User: How can a nanobody grip a surface where small hydrophobic side chains lie among acidic and basic ones? My target is the YceI-like domain of a putative periplasmic protein from Campylobacter.

Target: MRKFLLLLLFIGFAHADWMQLDKDHTNVGFVAKHLGIANVAGRFEDYDAAIDFNKTTNTIKSLEAVIKVSSINTQNRARDNNLTKEIFFDTKKVKSIVFKMTGDDRGVIYGDLRIKNITKPVKLNYIYNGVAQDDTGVTKYSFSFVGDIKRKDFDVGKDYPTALISDDVRIVIDVEASLRK

Starting nanobody: ELQLVESGGGLVQAGGSLTVSCAASGRISDYYNMGWSRQAPGKERELVAGITLSGTTEYADSVKGRFTISRDNAKNTLYLQMNSLKPEDTAMYYCAAREWVARVGTSPDEYDYWGQGTQVTVSG

Predicted complex (target, then binder):
Amino acid sequence: MRKFLLLLLFIGFAHADWMQLDKDHTNVGFVAKHLGIANVAGRFEDYDAAIDFNKTTNTIKSLEAVIKVSSINTQNRARDNNLTKEIFFDTKKVKSIVFKMTGDDRGVIYGDLRIKNITKPVKLNYIYNGVAQDDTGVTKYSFSFVGDIKRKDFDVGKDYPTALISDDVRIVIDVEASLRK
Amino acid sequence: ELQLVESGGGLVQAGGSLTVSCAASGRISDYYNMGWSRQAPGKERELVAGITLSGTTEYADSVKGRFTISRDNAKNTLYLQMNSLKPEDTAMYYCAAREWVARVGTSPDEYDYWGQGTQVTVSG
Repeated sequence: MRKFLLLLLFIGFAHADWMQLDKDHTNVGFVAKHLGIANVAGRFEDYDAAIDFNKTTNTIKSLEAVIKVSSINTQNRARDNNLTKEIFFDTKKVKSIVFKMTGDDRGVIYGDLRIKNITKPVKLNYIYNGVAQDDTGVTKYSFSFVGDIKRKDFDVGKDYPTALISDDVRIVIDVEASLRK
Repeated sequence: ELQLVESGGGLVQAGGSLTVSCAASGRISDYYNMGWSRQAPGKERELVAGITLSGTTEYADSVKGRFTISRDNAKNTLYLQMNSLKPEDTAMYYCAAREWVARVGTSPDEYDYWGQGTQVTVSG
């Protein structure tokens, strides 16, 4: 009724800078090495993020995210199932990965990353990719986050051979989003 | 299914303090965004405080500076510490939760799980 049209104007007044993710064009990804030589890519398919975007400077004012670990996809179902076990992500105990931005400096986003029961500070390089309109006239922004973590710092396969899965894991996140109405 | 049970309500004099608690039947630490709402007689339910999974808090202007929301993940319990209570704070206080959301809700309609409430009455 009237309230949704007024709510859109009201929401735009109160939260005009919050982003709505386009999950069809967003990728929450990572890369590890197999045998020290081959890149093996994966992603998480189920997540939510609160992103307060500054459209004047094309920067992130605040970011908080939650990722459902069981949505992991490395394009190998047996591996994906194994990654949920206690030696890796242990999804029976902790079902989410959580990130909270704590600050930024000259294109680097700092934040606290929780994997399993371990929270550590991390750095992500922020890359603004641009703005365009889609075929329905909606304005879309694109930006990316790239960083590196050590999986063993989070007790993810702590005793699993580094030669089979590298300790270094590259975070590669590409976002397409619109401003919430 | 998440069940929420509030406790700690009661009668308190204006200017006093009271803590209400919300015990949860499931693990709230993993993916629940939590909040407190209140409903005074003849009025609409309003959100008074919210807390995200990562600990970001927000408050209604009417309680900001006086109320503090917190959660104890080990005890599976949400708290609302209420200080400098006023007669207009008299209401039924409800615990609320929603899963897989990264931000504090802005209206009661955004929450999926509710407790039965605990009465807080501020006299004087």

Expert: It has to cover the nonpolar patches without burying unpartnered charges. The structures and effects discussed here are all computed, with no experimental test behind them. Numbering runs sequentially along each chain, and mutations are always in the binder.

User: Tyr31 in CDR1 rests against the target's Lys95. Does Tyr31Trp gain or lose affinity?

Expert: It is predicted to lose affinity. No reliable binding pose emerges, perhaps because the larger ring fits poorly.

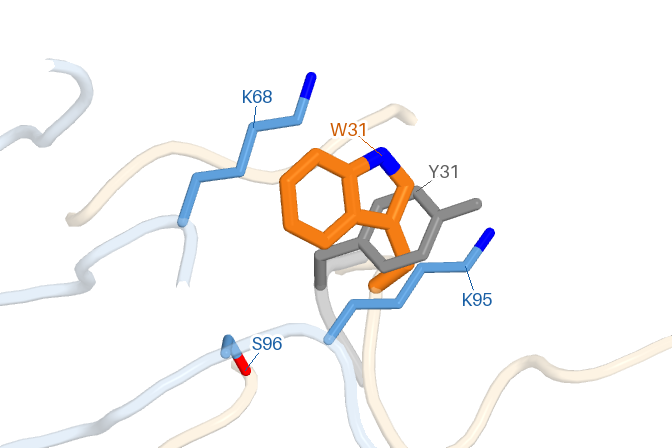
Tyr31Trp near target Lys68, Lys95 and Ser96, with the old side chain gray, the new one orange and target residues blue. Only one of the repeated predictions is pictured each time, with dashes for its possible hydrogen bonds; only those that persist from model to model count as bonds in the text.

User: Does Tyr31Asp, at that same contact, affect binding?

Expert: It seems to: predicted binding improves greatly. Asp31 hydrogen-bonds to target Lys95 and Ser96 and forms a salt bridge with Arg114, suggesting that this basic patch welcomes negative charge. This mutant becomes the best design so far.

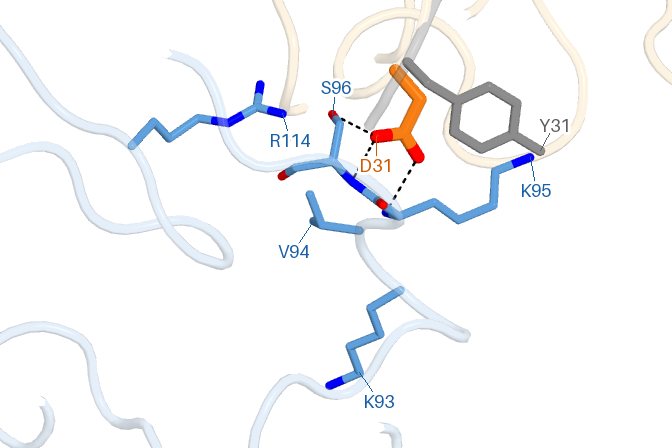
Tyr31Asp beside target Lys95, Ser96 and Arg114.

User: Leu53 in CDR2 covers target Val66 and Val98. Might Leu53Ile bind more poorly?

Expert: No, modelled binding is similar. The equally hydrophobic isoleucine keeps the Val98 contact, though it loses Val66. Leucine stays.

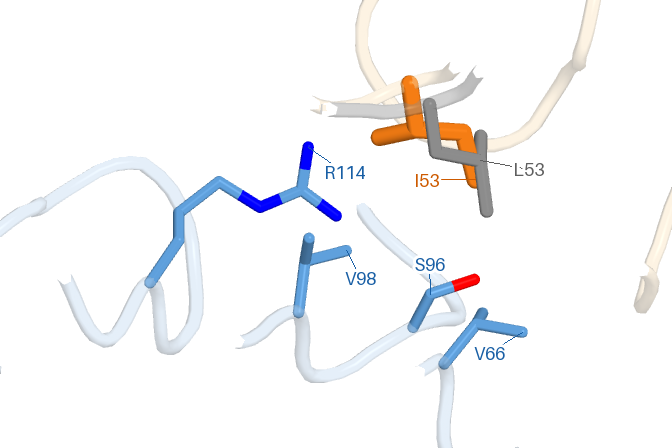
Leu53Ile with target Val66 and Val98.

User: Binder Arg27 grazes target Lys93. In CDR3, Val101 grazes target Asp48 and Val66, while Ala102 nestles against target Asp48, Ala49 and Ala50. What does Arg27Lys/Val101Thr/Ala102Asp do to affinity?

Expert: It sharply lowers predicted affinity, leaving no dependable pose. A carboxylate beside Asp48 could be repelled, but the three mutations can't be separated.

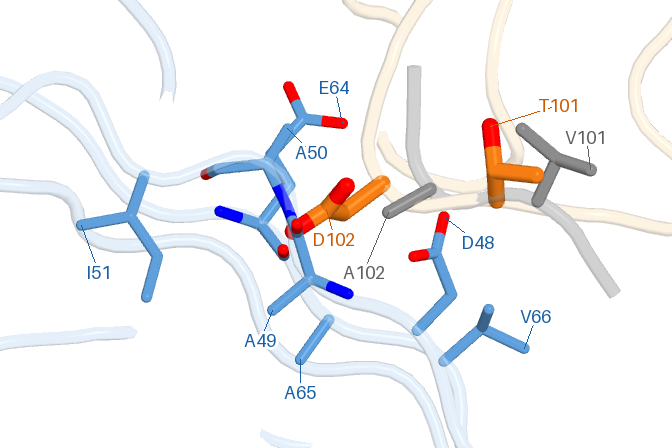
Ala102Asp and Val101Thr, overlaid on the earlier pose, near target Asp48, Ala50 and Val66.

User: Binder Glu58 touches target Phe13, and Trp100 spans target Val66, Lys68, Lys95 and Ser96. How does Glu58Tyr/Trp100Phe/Val101Gly affect recognition?

Expert: Predicted recognition is essentially the same, so none is kept. Tyr58 has no stable partner, Gly101 stays peripheral, and Phe100 lies against target Tyr47, Val66 and Lys68. The new packing may offset what is lost.

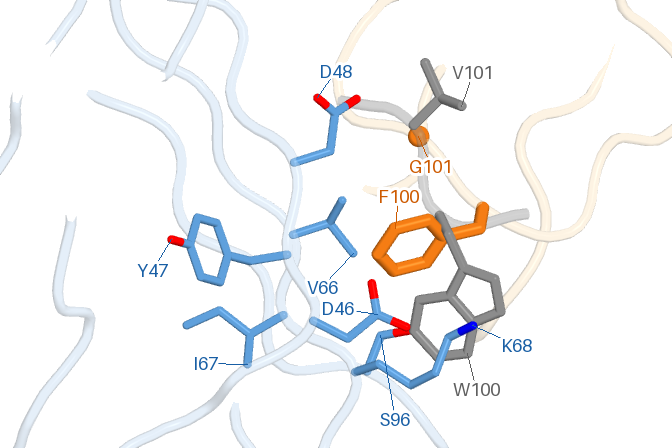
Trp100Phe and Val101Gly with target Tyr47, Val66 and Lys68.

User: Glu99 in CDR3 forms a salt bridge with target Lys95. Does Glu99Tyr gain or lose against the best design so far?

Expert: It loses affinity in the model. Tyrosine only brushes target Lys68 and Lys95, probably too little to replace the charge pair.

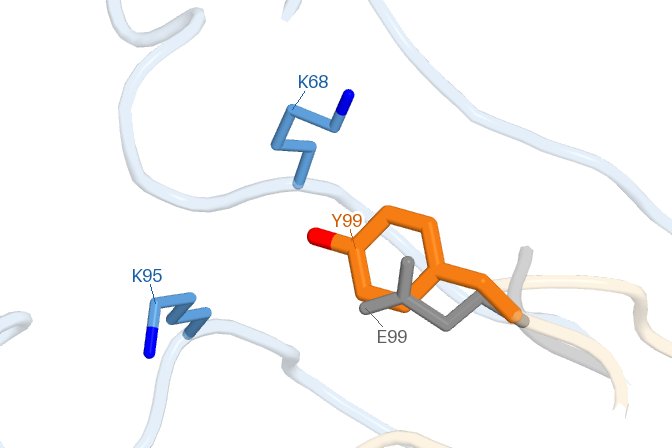
Glu99Tyr near target Lys68 and Lys95.

User: Ser29 in CDR1 currently has no stable target contact. Does Ser29Asp affect binding?

Expert: Apparently so: computed binding improves greatly, and the mutation is carried forward. The Asp29 backbone hydrogen-bonds to target Arg114, and binder Arg27 reaches target Asn117, though Asp31 gives up some contacts. The side chain may act indirectly, through loop shape or attraction to the basic patch.

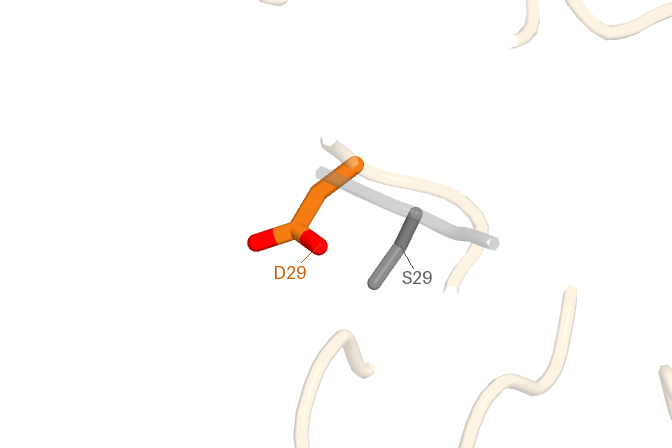
Ser29Asp, with no target residue close enough to draw.

User: In CDR2, Gly50 skims target Phe13, and Thr56 hydrogen-bonds to target Glu64 and Lys100. Might Gly50Thr/Thr56His/Trp100Glu, which also replaces the broadly packed tryptophan, bind more poorly?

Expert: Yes, far poorer binding is expected, with no convincing pose. Losing the aromatic ring or the threonine's hydrogen bonds could each contribute.

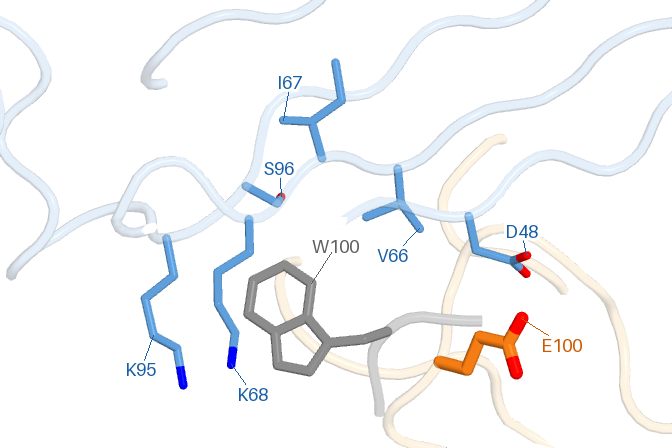
Trp100Glu, overlaid on the earlier pose, near target Val66, Lys68 and Lys95.

User: Binder Asp31 now pairs with the charge of target Lys95. What does Asp31Trp do to affinity?

Expert: It lowers predicted affinity severely. Trp31 leans on target Lys68 and Lys95, but the salt bridge goes, and binder Trp100 loses target Lys95 and Ser96. The two bulky rings may compete for space.

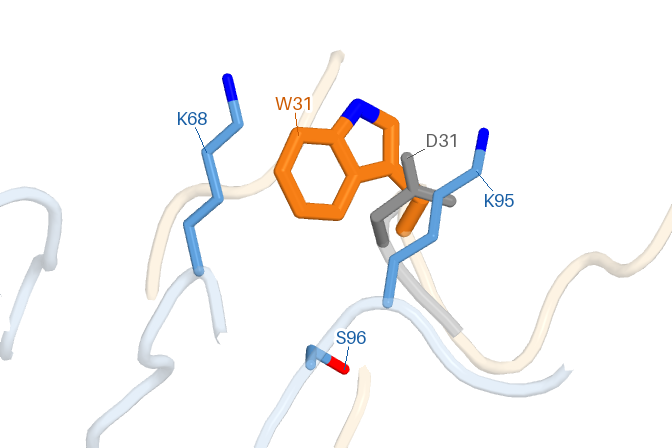
Asp31Trp beside target Lys68, Lys95 and Ser96.

User: Binder Trp100 still covers target Val66, Lys68, Lys95 and Ser96. How does Trp100Phe alone affect recognition?

Expert: Recognition suffers badly in the prediction. The smaller ring keeps only the two lysines. Since phenylalanine is tolerated in the earlier triple mutant, its cost seems to depend on the surrounding sequence.

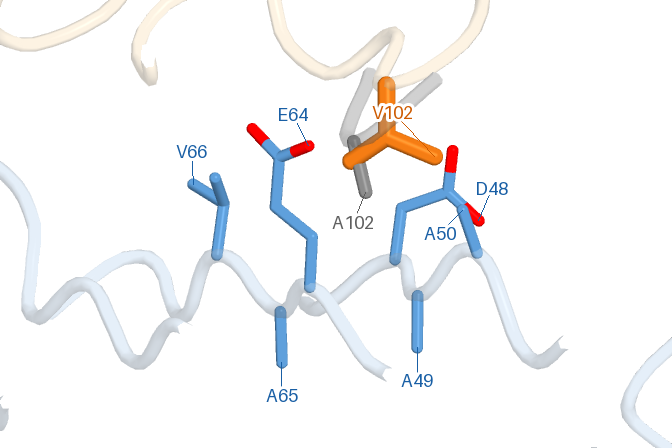
Ala102Val near target Asp48, Ala49 and Ala50.



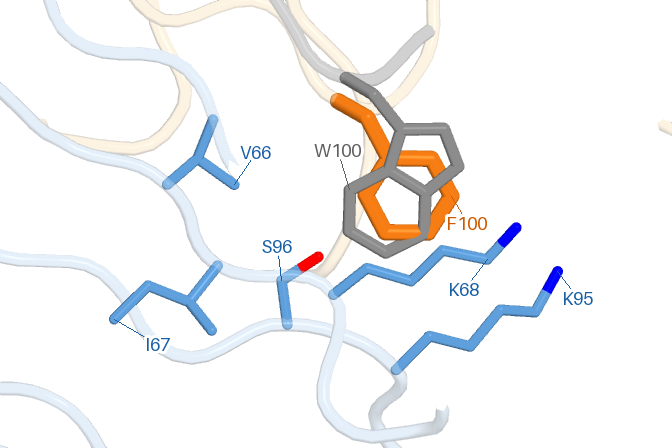
Trp100Phe with target Val66, Lys68, Lys95 and Ser96.

User: Just before that mutant comes Thr56Ile/Ala102Val/Gly105Tyr, made from the same design. It replaces the hydrogen-bonding threonine, the alanine against target Asp48 to Ala50, and a glycine skimming target Phe13. Does it gain or lose affinity?

Expert: A large loss is predicted, and the pose is uncertain. Isoleucine lacks the hydroxyl and valine may crowd the target strand, but neither effect is isolated.

User: Binder Asp31 pairs with target Lys95, Leu53 covers target Val66 and Val98, and Ser107 in CDR3 has no lasting contact. Does Asp31Tyr/Leu53Ile/Ser107Thr affect binding?

Expert: It seems to: predicted binding improves, and all three are kept. Tyr31 lies against Lys95, Ile53 covers both valines, and Thr107 has no steady partner. These contacts don't explain the gain.

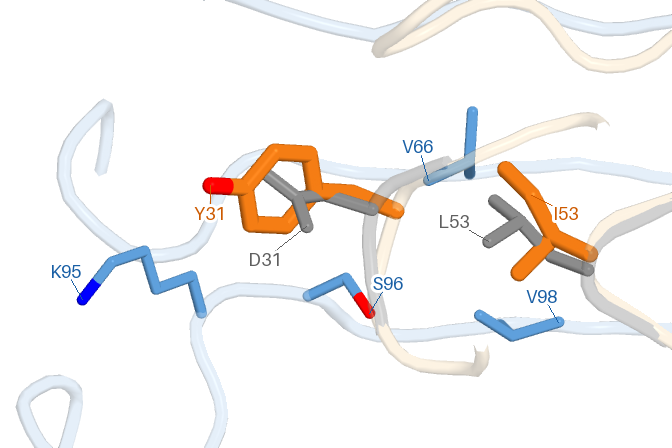
Leu53Ile and Asp31Tyr with target Val66, Lys95 and Val98.

User: Binder Asp30 hydrogen-bonds to target Lys95 and Ser96 and forms a salt bridge with Arg114. Might Asp30Val/Trp100Lys/Val101Lys, which also replaces the packed tryptophan and its peripheral neighbour, bind more poorly?

Expert: Yes, much weaker binding is expected, and no trustworthy pose appears. Removing an acid and adding two lysines near a basic patch plausibly causes repulsion, on top of lost packing.

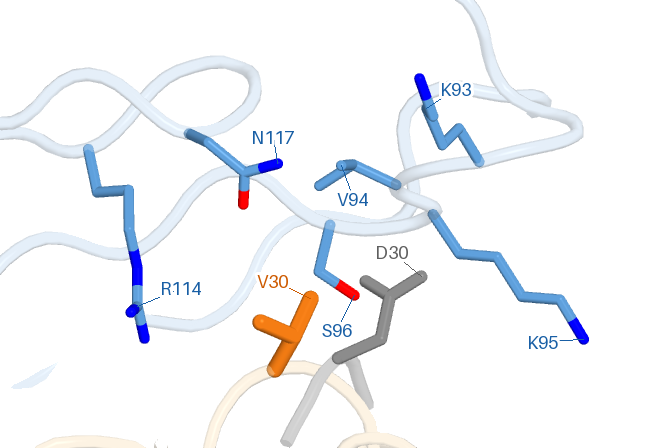
Asp30Val near target Lys95, Ser96 and Arg114.

User: Binder Ala102 sits against target Asp48, Ala49 and Ala50, with a backbone hydrogen bond to Asp48. What does Ala102Gly do to affinity?

Expert: It lowers computed affinity greatly. The hydrogen bond survives but the packing disappears, suggesting that the methyl group fills a small hollow. Glycine may also loosen the loop.

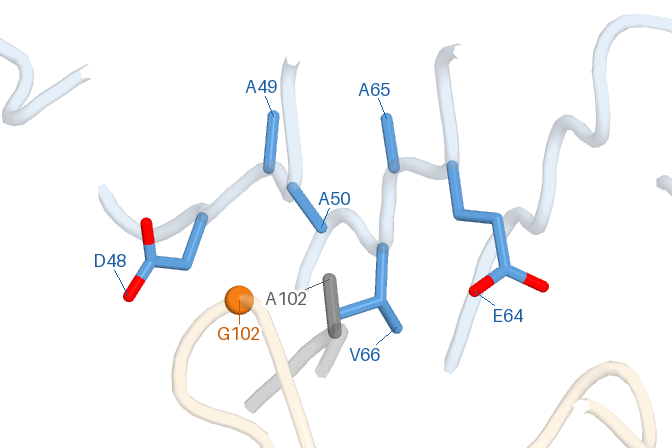
Ala102Gly beside target Asp48, Ala49 and Ala50.

User: Binder Arg27 hydrogen-bonds to target Lys93 and Asn117, and Tyr31 rests on target Lys95. How does Arg27Tyr/Tyr31Trp/Ala102Asn, again replacing that alanine, affect recognition?

Expert: Modelled recognition suffers greatly, with no credible pose. That agrees with the other losses for tryptophan at 31 and for replacing Ala102, though no single mutation can be blamed.

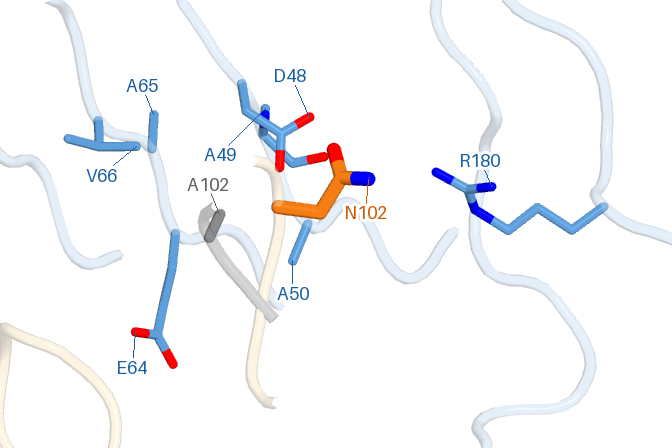
Ala102Asn, overlaid on the earlier pose, near target Asp48, Ala49 and Ala50.

User: Which design ranks highest overall?

Expert: The one carrying Ser29Asp/Leu53Ile/Ser107Thr, with position 31 back at tyrosine. It is predicted to bind far better than the start, with a confidently modelled interface.

Sequence: ELQLVESGGGLVQAGGSLTVSCAASGRIDDYYNMGWSRQAPGKERELVAGITISGTTEYADSVKGRFTISRDNAKNTLYLQMNSLKPEDTAMYYCAAREWVARVGTTPDEYDYWGQGTQVTVSG

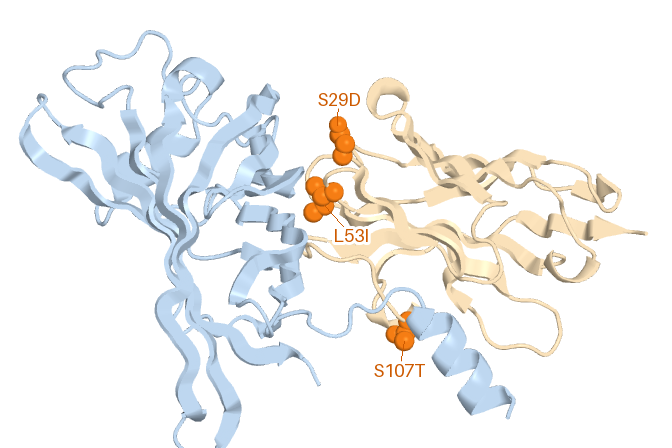
The final complex, with the target pale blue, the binder pale orange and side chains that differ from the start as orange spheres.

User: What does this target want from a binder?

Expert: The predictions favor an acidic CDR1 facing target Lys95 and Arg114, with Asp30 making direct bonds and Asp29 alongside. Position 31 takes aspartate or tyrosine, depending on context. In CDR2, they favor leucine or isoleucine at 53 over the target's valines, with hydroxyls at 52, 54 and 56 bonding to target Glu64. In CDR3, they favor glutamate at 99, tryptophan's broad ring at 100 and alanine's small methyl at 102.

They argue against tryptophan at 31, tyrosine at 99 and glycine at 102, and phenylalanine at 100 is risky. Charge at 100, bulk at 102 and replacing Asp30 or Thr56 also look unfavorable, although that evidence comes only from combined mutations.